# Shaping an antibody against GroES

The target is the gammaproteobacterial co-chaperonin GroES, which caps the protein-folding chamber of GroEL. Its site spans strands and loops, mixing charged side chains with nonpolar patches.

Target sequence: MSIKPLNDRVLVKKATPETKTSGGIIVTDPKESNIGEVAFCGPGKCSEDGKHTPIGVKPGDRVIYAQYSGSEATIDGEKYLVMRADDIVGIVE

Starting antibody Fv: VH: EVQLLESGGGLVQPGGSLRLSCAASGFDLSKRLMSWVRQAPGKGLEWVSAISFSGSVTYYADSVKGRFTISRDNSKNTLYLQMNSLRDEDTAVYYCAKDGITGSPDDPPDWGQGTLVTVSS VL: DIQMTQSPSSLSASVGDRVTITCQASQDVSQWLNWYQQRPGKAPKLLIFEATNLKTGVPSRFSGSGSGTDFTFTISSLQPEDIATYYCQQLGYMPFTFGQGTKLEIK

The predicted pose of the binder on its target:
């Protein structure tokens, strides 16, 4: 089953998810960063002439995204961040 | 130098299983999306499966979904394809492919030389 | 799934000719398109990635252009070693579909 985001929406999987200790306390990894994996991309914003503006990323890209970007979504039991292309800061080499 | 070396192909009966391996060198497998692509004899190329660089997202063509499982072992720099419930139409040369880094000409996509899987009674 | 349609399915040309192969996507795939060369009996080899970028070591007679839905692959002056089947592949949407291939022969 394929996910096709609309316009400039991008589904990103966080690289460093939060974890719980054996005691149930949520521990944020001190090395946690806003780095993620691009899983699905839309075609980009549609302009007035009907052409799409490229997003500049594709599935498989490792990216840095703006802090606190995106809304969490769960699809087939997997958590993603849904964000706009403008929330993606850059590609990590 | 990037090298991708597939292995594990062979002759198998319908309903059987095989596990393909792709030994990678010259790059860090854990930093690349990896794919399996196949080519049936005399036919074109067909994308089969992909796995994200962390392994947390896997993708499958509809023709193999539920039967094939892609995985990676980063400690061995190796990609795998577990193929179960094999069918005659799965007969092909299977290629391992690495993705490149977007916008970087120094790290382009690359392919292995393939391993033959024959599914025949 | 995004259908990738190559034209022509086969062609014959003389050494020195300019050869053009097109690839049309059923949906906008941005610049996420690769071109591959497969010589008889060999594995496919990447020539062009991100629609226009020539892979290091690939001769400059090969080039690519286009974005969105319409892509063109060009050999500026055909050489005997260019006998192969050529494929395009889109990488913008899963599944990463290929064109049906274009078989190139020398007259």
């Amino acid at each position: 089953m394929s996910i096709k985001p609309l316009n400039d929406r991008v589904l990103v999987k966080k690289a460093t998810p939060e974890t719980k200790t054996s005691g149930g306390i949520i521990v944020t990894d001190p090395k946690e960063s806003n780095i993620g994996e691009v899983a699905f991309c839309g075609p980009g914003k549609c302009s007035e002439d009907g052409k799409h503006t490229p997003i500049g990323v594709k599935p498989g890209d490792r990216v840095i995204y703006a802090q606190y970007s995106g809304s969490e979504a769960t699809i087939d039991g997997e958590k993603y961040l849904v964000m706009r292309a403008d929330d993606i800061v850059g590609i990590v080499e | 130098e990037v090298q991708l070396l597939e292995s594990g192909g062979g002759l198998v009966q319908p309903g059987g299983s095989l596990r393909l391996s792709c030994a990678a060198s010259g790059f860090d497998l854990s930093k690349r999306l990896m794919s399996w692509v196949r080519q049936a004899p005399g036919k074109g190329l067909e994308w089969v499966s992909a796995i994200s660089f962390s392994g947390s997202v896997t993708y499958y063509a509809d023709s193999v979904k539920g039967r094939f499982t892609i995985s990676r072992d980063n400690s061995k720099n190796t990609l795998y394809l577990q193929m179960n419930s094999l069918r005659d139409e799965d007969t092909a040369v299977y290629y391992c492919a690495k993705d490149g880094i977007t916008g970087s000409p120094d790290d382009p996509p690359d392919w292995g030389q393939g391993t033959l899987v024959t599914v025949s009674s | 799934d995004i259908q990738m349609t190559q034209s022509p399915s086969s062609l014959s040309a003389s050494v020195g000719d300019r050869v053009t192969i097109t690839c049309q996507a059923s949906q906008d795939v941005s610049q996420w398109l690769n071109w591959y060369q497969q010589r008889p009996g060999k594995a496919p080899k990447l020539l062009i990635f991100e629609a226009t970028n020539l892979k290091t070591g690939v001769p400059s007679r090969f080039s690519g252009s286009g974005s969105g839905t319409d892509f063109t692959f060009t050999i500026s002056s055909l050489q005997p070693e260019d006998i192969a089947t050529y494929y395009c592949q889109q990488l913008g949407y899963m599944p990463f579909t290929f064109g049906q291939g274009t078989k190139l022969e020398i007259k």

Every structure and every effect on binding here is computed, reflecting a prediction's assessment of the interface rather than a measurement. Numbering is sequential along each chain. Antibody residues are marked heavy or light, and unmarked residues are the target's. Each variant is built on the running best and compared with it.

## 1. Heavy S56N + light Y93P

Problem: What follows from an amide in CDR-H2 and a proline in CDR-L3?

Solution: The modelled interface deteriorates. Originally, heavy S56 meets K13 and hydrogen-bonds to E37, while light Y93 rests against C41 and P43. The variant cannot be placed reliably, so the cause remains open.

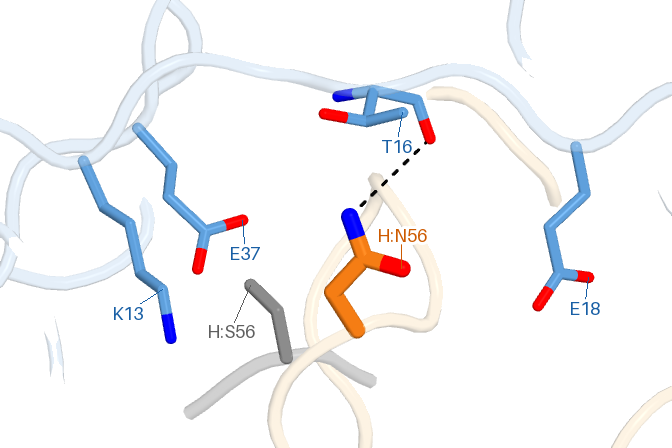
Heavy S56N near K13 and E37, with the old side chain gray, the new one orange and target residues blue. Dashes in these pictures mark polar contacts in a single prediction; the text counts only contacts that most of the models share.

## 2. Heavy S30N + light L91D

Problem: How does an acid in CDR-L3 fare alongside an amide in CDR-H1?

Solution: The modelled interface improves, giving a new running best. Light L91 only grazes K58, whereas aspartate forms a salt bridge with it. Heavy position 30 makes no lasting contact either way, so the charge pairing is the likelier cause.

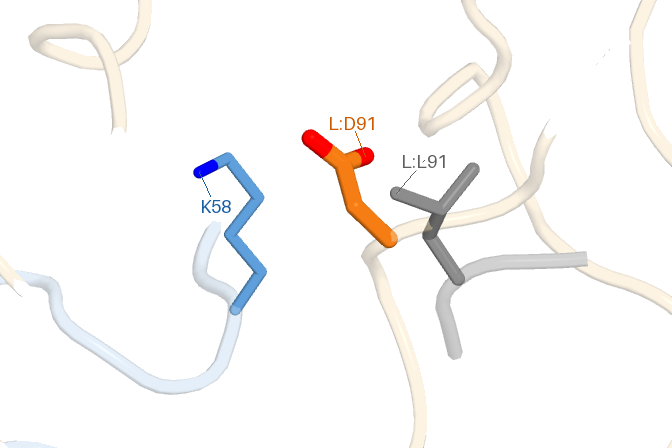
Light L91D beside target K58.

## 3. Heavy S56G + heavy T102S

Problem: Does trimming these small side chains matter?

Solution: The modelled interface holds level, and the running best stays. Heavy S102 keeps the hydrogen bond to D61, but packing against I91 goes, as does heavy S56's against K13. A new backbone bond from heavy G100 to K58 may compensate.

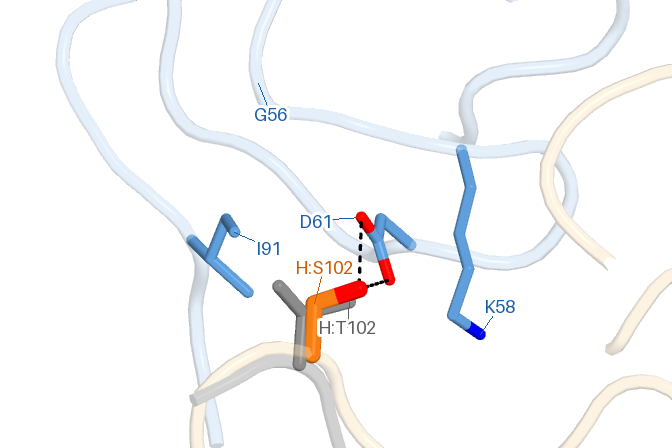
Heavy T102S near target D61 and I91.

## 4. Heavy F53G + heavy I101P

Problem: What if bulky hydrophobic residues become glycine and proline?

Solution: This pair improves the modelled interface and is carried forward. Packing fades between heavy position 53 and E37 and R62, and between heavy position 101 and E93. However, the backbones of heavy G100 and heavy T102 now hydrogen-bond to K58 and D61 respectively, and heavy S104 bonds to E93. The loops may settle better against this charged surface.

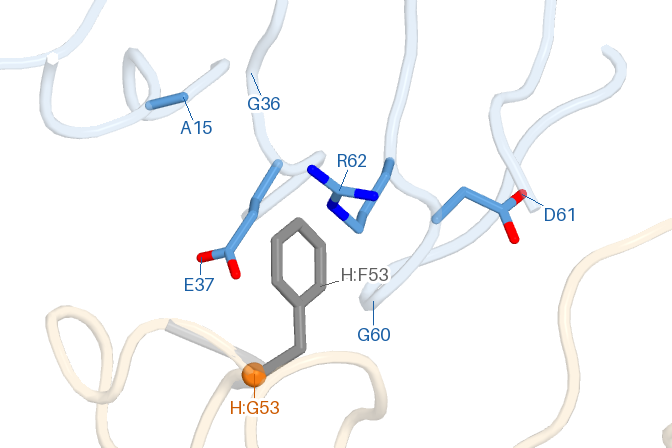
Heavy F53G near target E37 and R62.

## 5. Heavy T102Y + light G92V

Problem: What does extra bulk do in the CDR3 loops?

Solution: The modelled interface deteriorates. Heavy Y102 still lies against I91 but loses threonine's hydrogen bonds to D61, a plausible cost. Light V92 merely brushes P59.

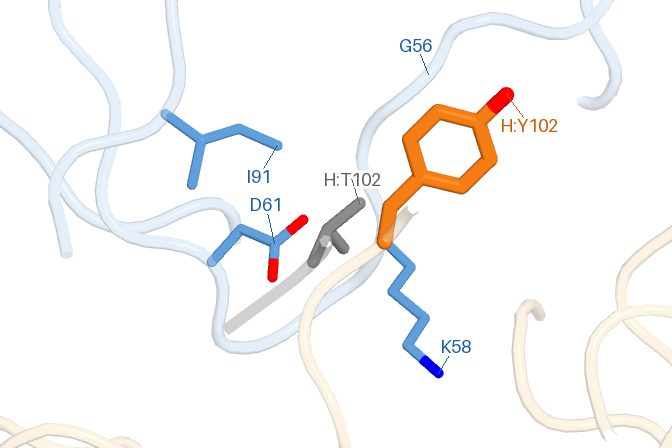
Heavy T102Y near target D61 and I91.

## 6. Heavy V57L + heavy Y59S

Problem: Suppose one CDR-H2 side chain grows while another shrinks?

Solution: Here the modelled interface deteriorates. Heavy L57 preserves contact with K13 and A39. Suspicion falls on heavy S59, which replaces neither tyrosine's packing against F40 nor its hydrogen bond to the A39 backbone.

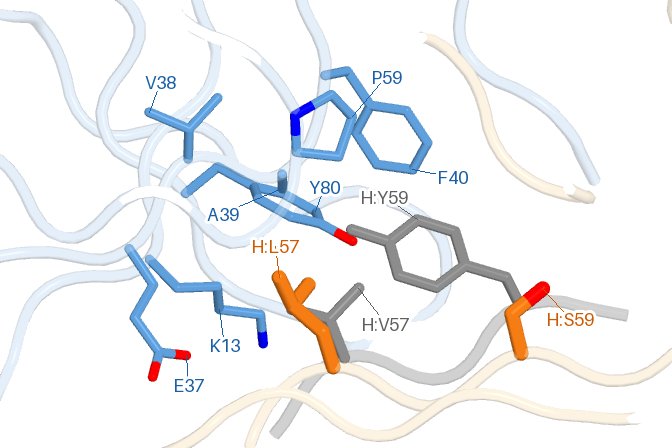
Heavy V57L + heavy Y59S near target K13, A39 and F40.

## 7. Heavy K31E + heavy S56W

Problem: What comes of a charge reversal and a large ring?

Solution: The result is a deterioration of the modelled interface. Heavy E31, like the lysine, only skims R62, forming no salt bridge, and heavy W56 meets K13 as serine does. These contacts do not explain the decline.

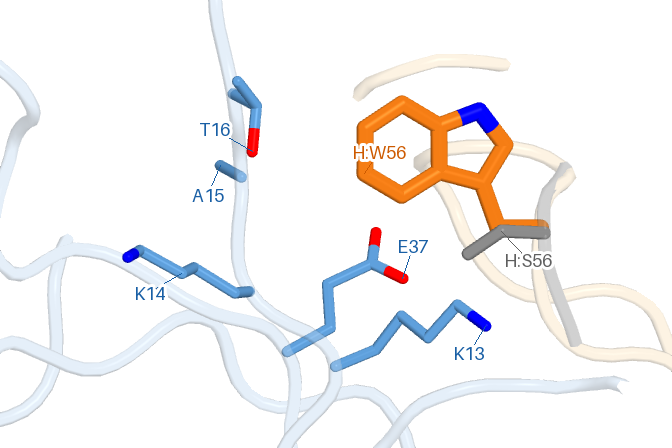
Heavy S56W near target K13 and E37.

## 8. Heavy T102N + light G92A

Problem: How do a polar swap and an added methyl group fare?

Solution: The modelled interface deteriorates sharply. Heavy N102 still engages D61 and I91 and adds a bond to G56, but its backbone bond to D61 disappears. Light A92 contributes little contact, and light W32 loses G56 and V57. Either mutation may disturb loop shape.

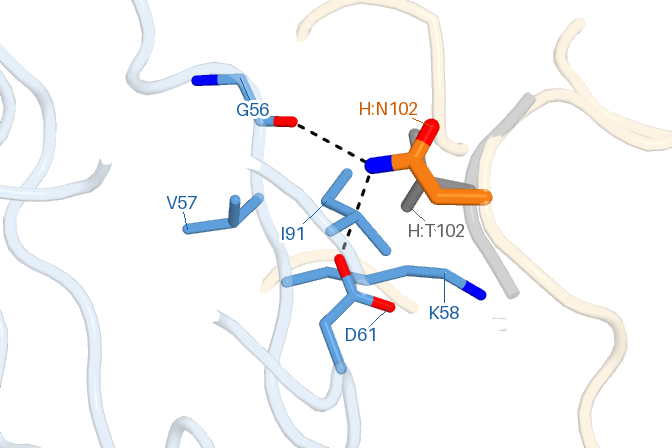
Heavy T102N near target G56, D61 and I91.

## 9. Light W32L + light G92Y

Problem: What if CDR-L1 gives up an aromatic residue and CDR-L3 gains one?

Solution: The modelled interface deteriorates. Light L32 retains K58 but lacks tryptophan's reach across G56 and V57. Light Y92 contacts C41 and bonds to the G42 backbone, while light Y93 loses C41. The new ring apparently cannot repay these losses.

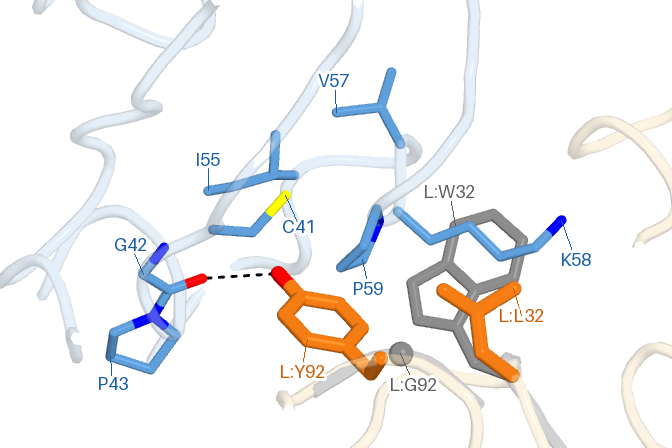
Light W32L + light G92Y near target C41, G42, V57 and K58.

## 10. Heavy S54L + light Y93S

Problem: What happens when one chain loses a serine and the other gains one?

Solution: Little changes in the modelled interface, so neither mutation is kept. Heavy L54 retains its backbone bond to E37 and trades the hydroxyl's bond for packing against A15 and E37. Light S93 lets go of C41. Gains and losses seem to cancel.

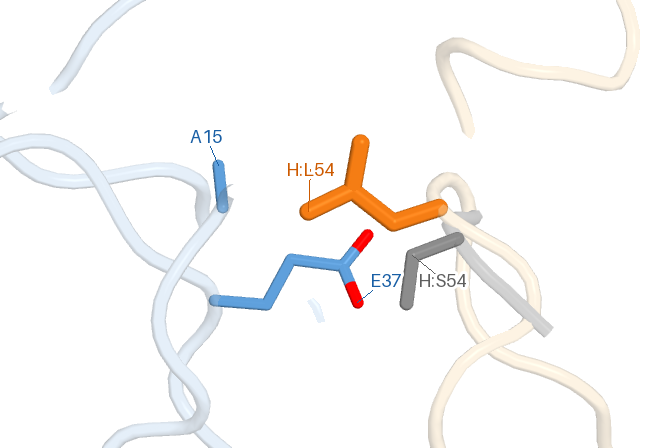
Heavy S54L beside target A15 and E37.

## 11. Heavy S56T + light Y93H

Problem: Do chemically related replacements make a difference?

Solution: The modelled interface is about as good as before, and the running best stands. Heavy T56 still meets K13, while light H93 exchanges packing against C41 for a hydrogen bond to its backbone.

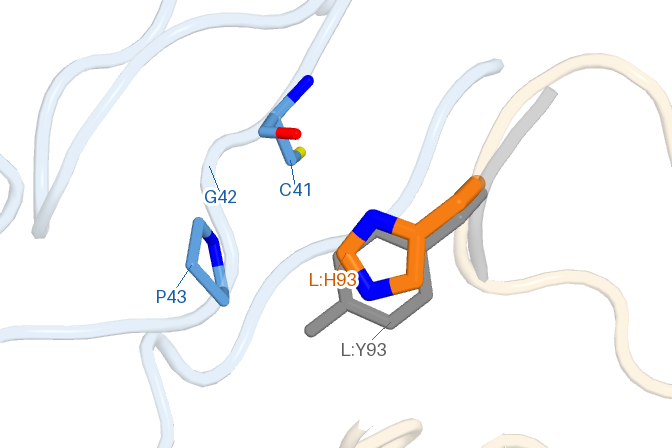
Light Y93H near target C41, G42 and P43.

## 12. Light D91F + light G92S

Problem: How does CDR-L3 respond to a neighbouring phenylalanine and serine?

Solution: The modelled interface deteriorates severely. The old residues sit at the edge of K58 and P59, and the variant has no dependable placement. Crowding, lost charge or lost glycine flexibility are only possibilities.

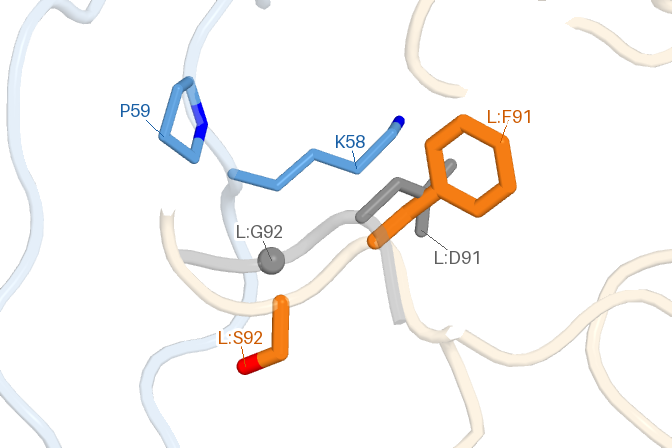
Light D91F + light G92S near target K58 and P59.

## 13. Heavy P101I + light D91L

Problem: What if these positions return to their starting residues?

Solution: With both restored, the modelled interface deteriorates. Heavy I101 regains E93, but heavy S104 loses its bond there, and heavy T102 its backbone bond to D61. This suggests that proline organizes CDR-H3, although removing the acid near K58 may also matter.

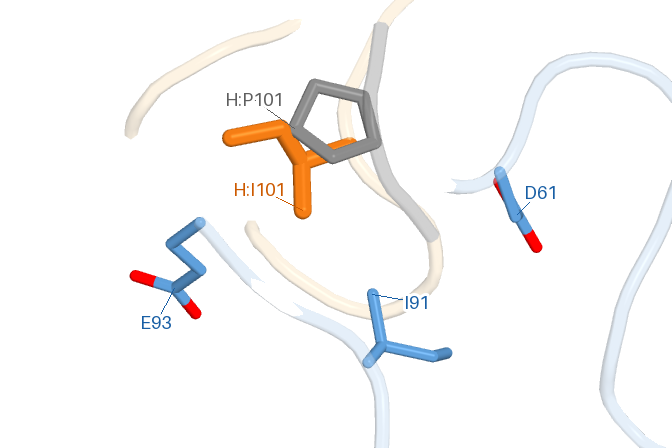
Heavy P101I near target D61, I91 and E93.

## 14. Light D91R + light Y93N

Problem: What do a positive charge and an amide do in CDR-L3?

Solution: The modelled interface deteriorates. Light R91, like the aspartate, has only glancing contact with K58 but may repel it. Light N93 also gives up tyrosine's packing against C41.

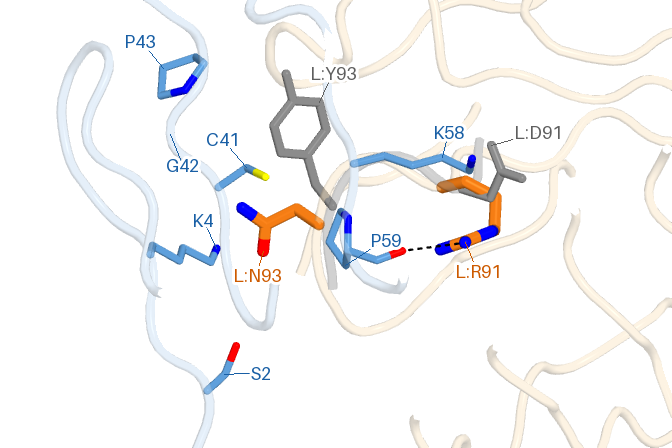
Light D91R + light Y93N near target C41, K58 and P59.

## 15. Heavy V57I + light D28Y

Problem: How do a longer branched side chain and a ring in CDR-L1 fare?

Solution: Together they improve the modelled interface and join the running best. Light Y28 lies against P43 and H52, where aspartate hardly reaches H52. Heavy I57 keeps K13 and A39, while neighbouring heavy S56 gains hydrogen bonds to K13 and E37. Either mutation could contribute.

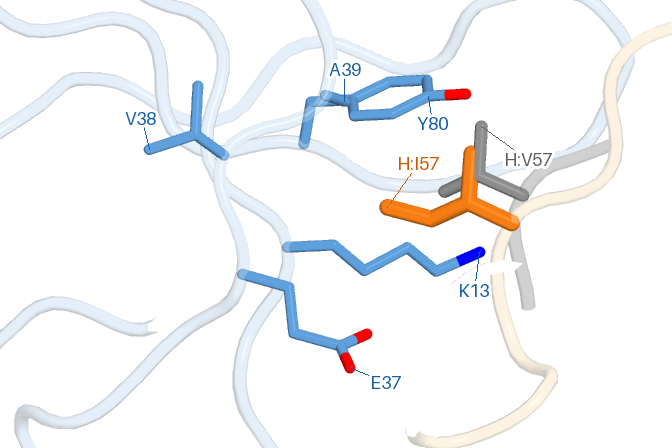
Heavy V57I near target K13, E37 and A39.

## 16. Heavy L33V + light Y28E

Problem: What follows from a shorter side chain in CDR-H1 and an acid in CDR-L1?

Solution: The modelled interface deteriorates steeply. Heavy V33 still contacts G60, while light E28 keeps H52 but loses P43. A charge may suit that patch poorly, though the valine could share the blame.

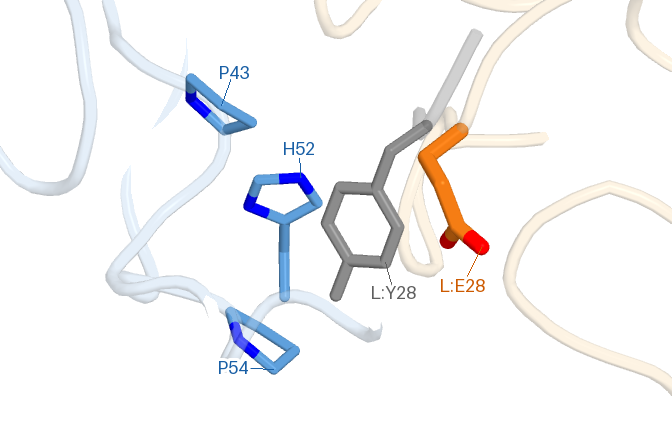
Light Y28E near target P43, H52 and P54.

## 17. Heavy D99S + light Y28I

Problem: What if CDR-H3 sheds an acid and the CDR-L1 tyrosine becomes aliphatic?

Solution: The modelled interface is essentially unchanged, and the running best remains. Heavy D99 has little contact to lose. Light I28 keeps H52 and loses P43, as glutamate does, suggesting that P43 contact is dispensable.

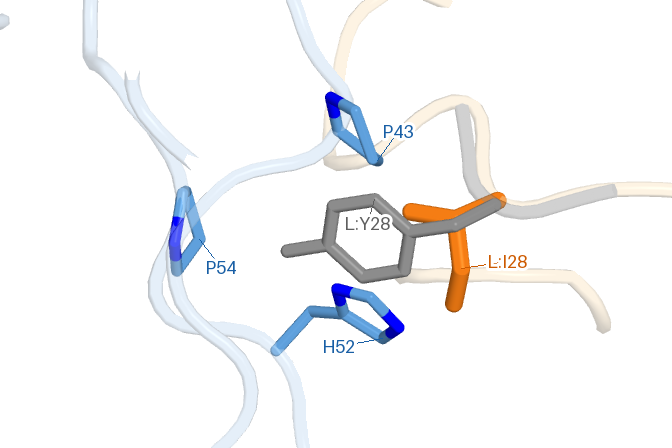
Light Y28I near target P43, H52 and P54.

## What this target wants

The overall best is variant 15, carrying heavy S30N + F53G + V57I + I101P and light D28Y + L91D. Its modelled interface is confidently predicted and greatly improved over the start.

Final design: VH: EVQLLESGGGLVQPGGSLRLSCAASGFDLNKRLMSWVRQAPGKGLEWVSAISGSGSITYYADSVKGRFTISRDNSKNTLYLQMNSLRDEDTAVYYCAKDGPTGSPDDPPDWGQGTLVTVSS VL: DIQMTQSPSSLSASVGDRVTITCQASQYVSQWLNWYQQRPGKAPKLLIFEATNLKTGVPSRFSGSGSGTDFTFTISSLQPEDIATYYCQQDGYMPFTFGQGTKLEIK

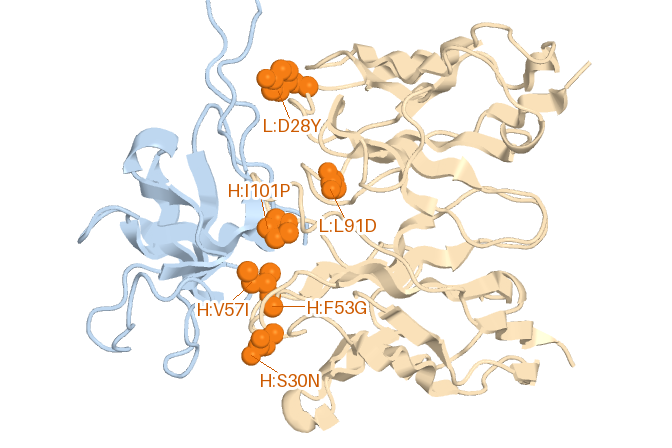
The final complex, with the target pale blue, the binder pale orange and side chains that differ from the start as orange spheres.

The predictions favor hydrogen bonds to the target's acids: CDR-H2 serines and backbone around E37, threonine or serine at heavy 102 for D61, and heavy S104 for E93. Glycine at heavy 53 paired with proline at heavy 101 appears to support this network. Near K58, they favor aspartate at light 91.

Around these polar contacts, they favor aromatic or aliphatic packing: heavy I57 on K13 and A39, heavy Y59 on F40, heavy L33 on G60, light W32 across G56 to K58, and tyrosine or isoleucine at light 28 against H52.

They disfavor shrinking heavy Y59 or light W32, replacing light G92, and placing tyrosine or asparagine at heavy 102, an acid at light 28, or a hydrophobic or positive residue at light 91. Because the mutations come in pairs, each single-position preference remains an inference.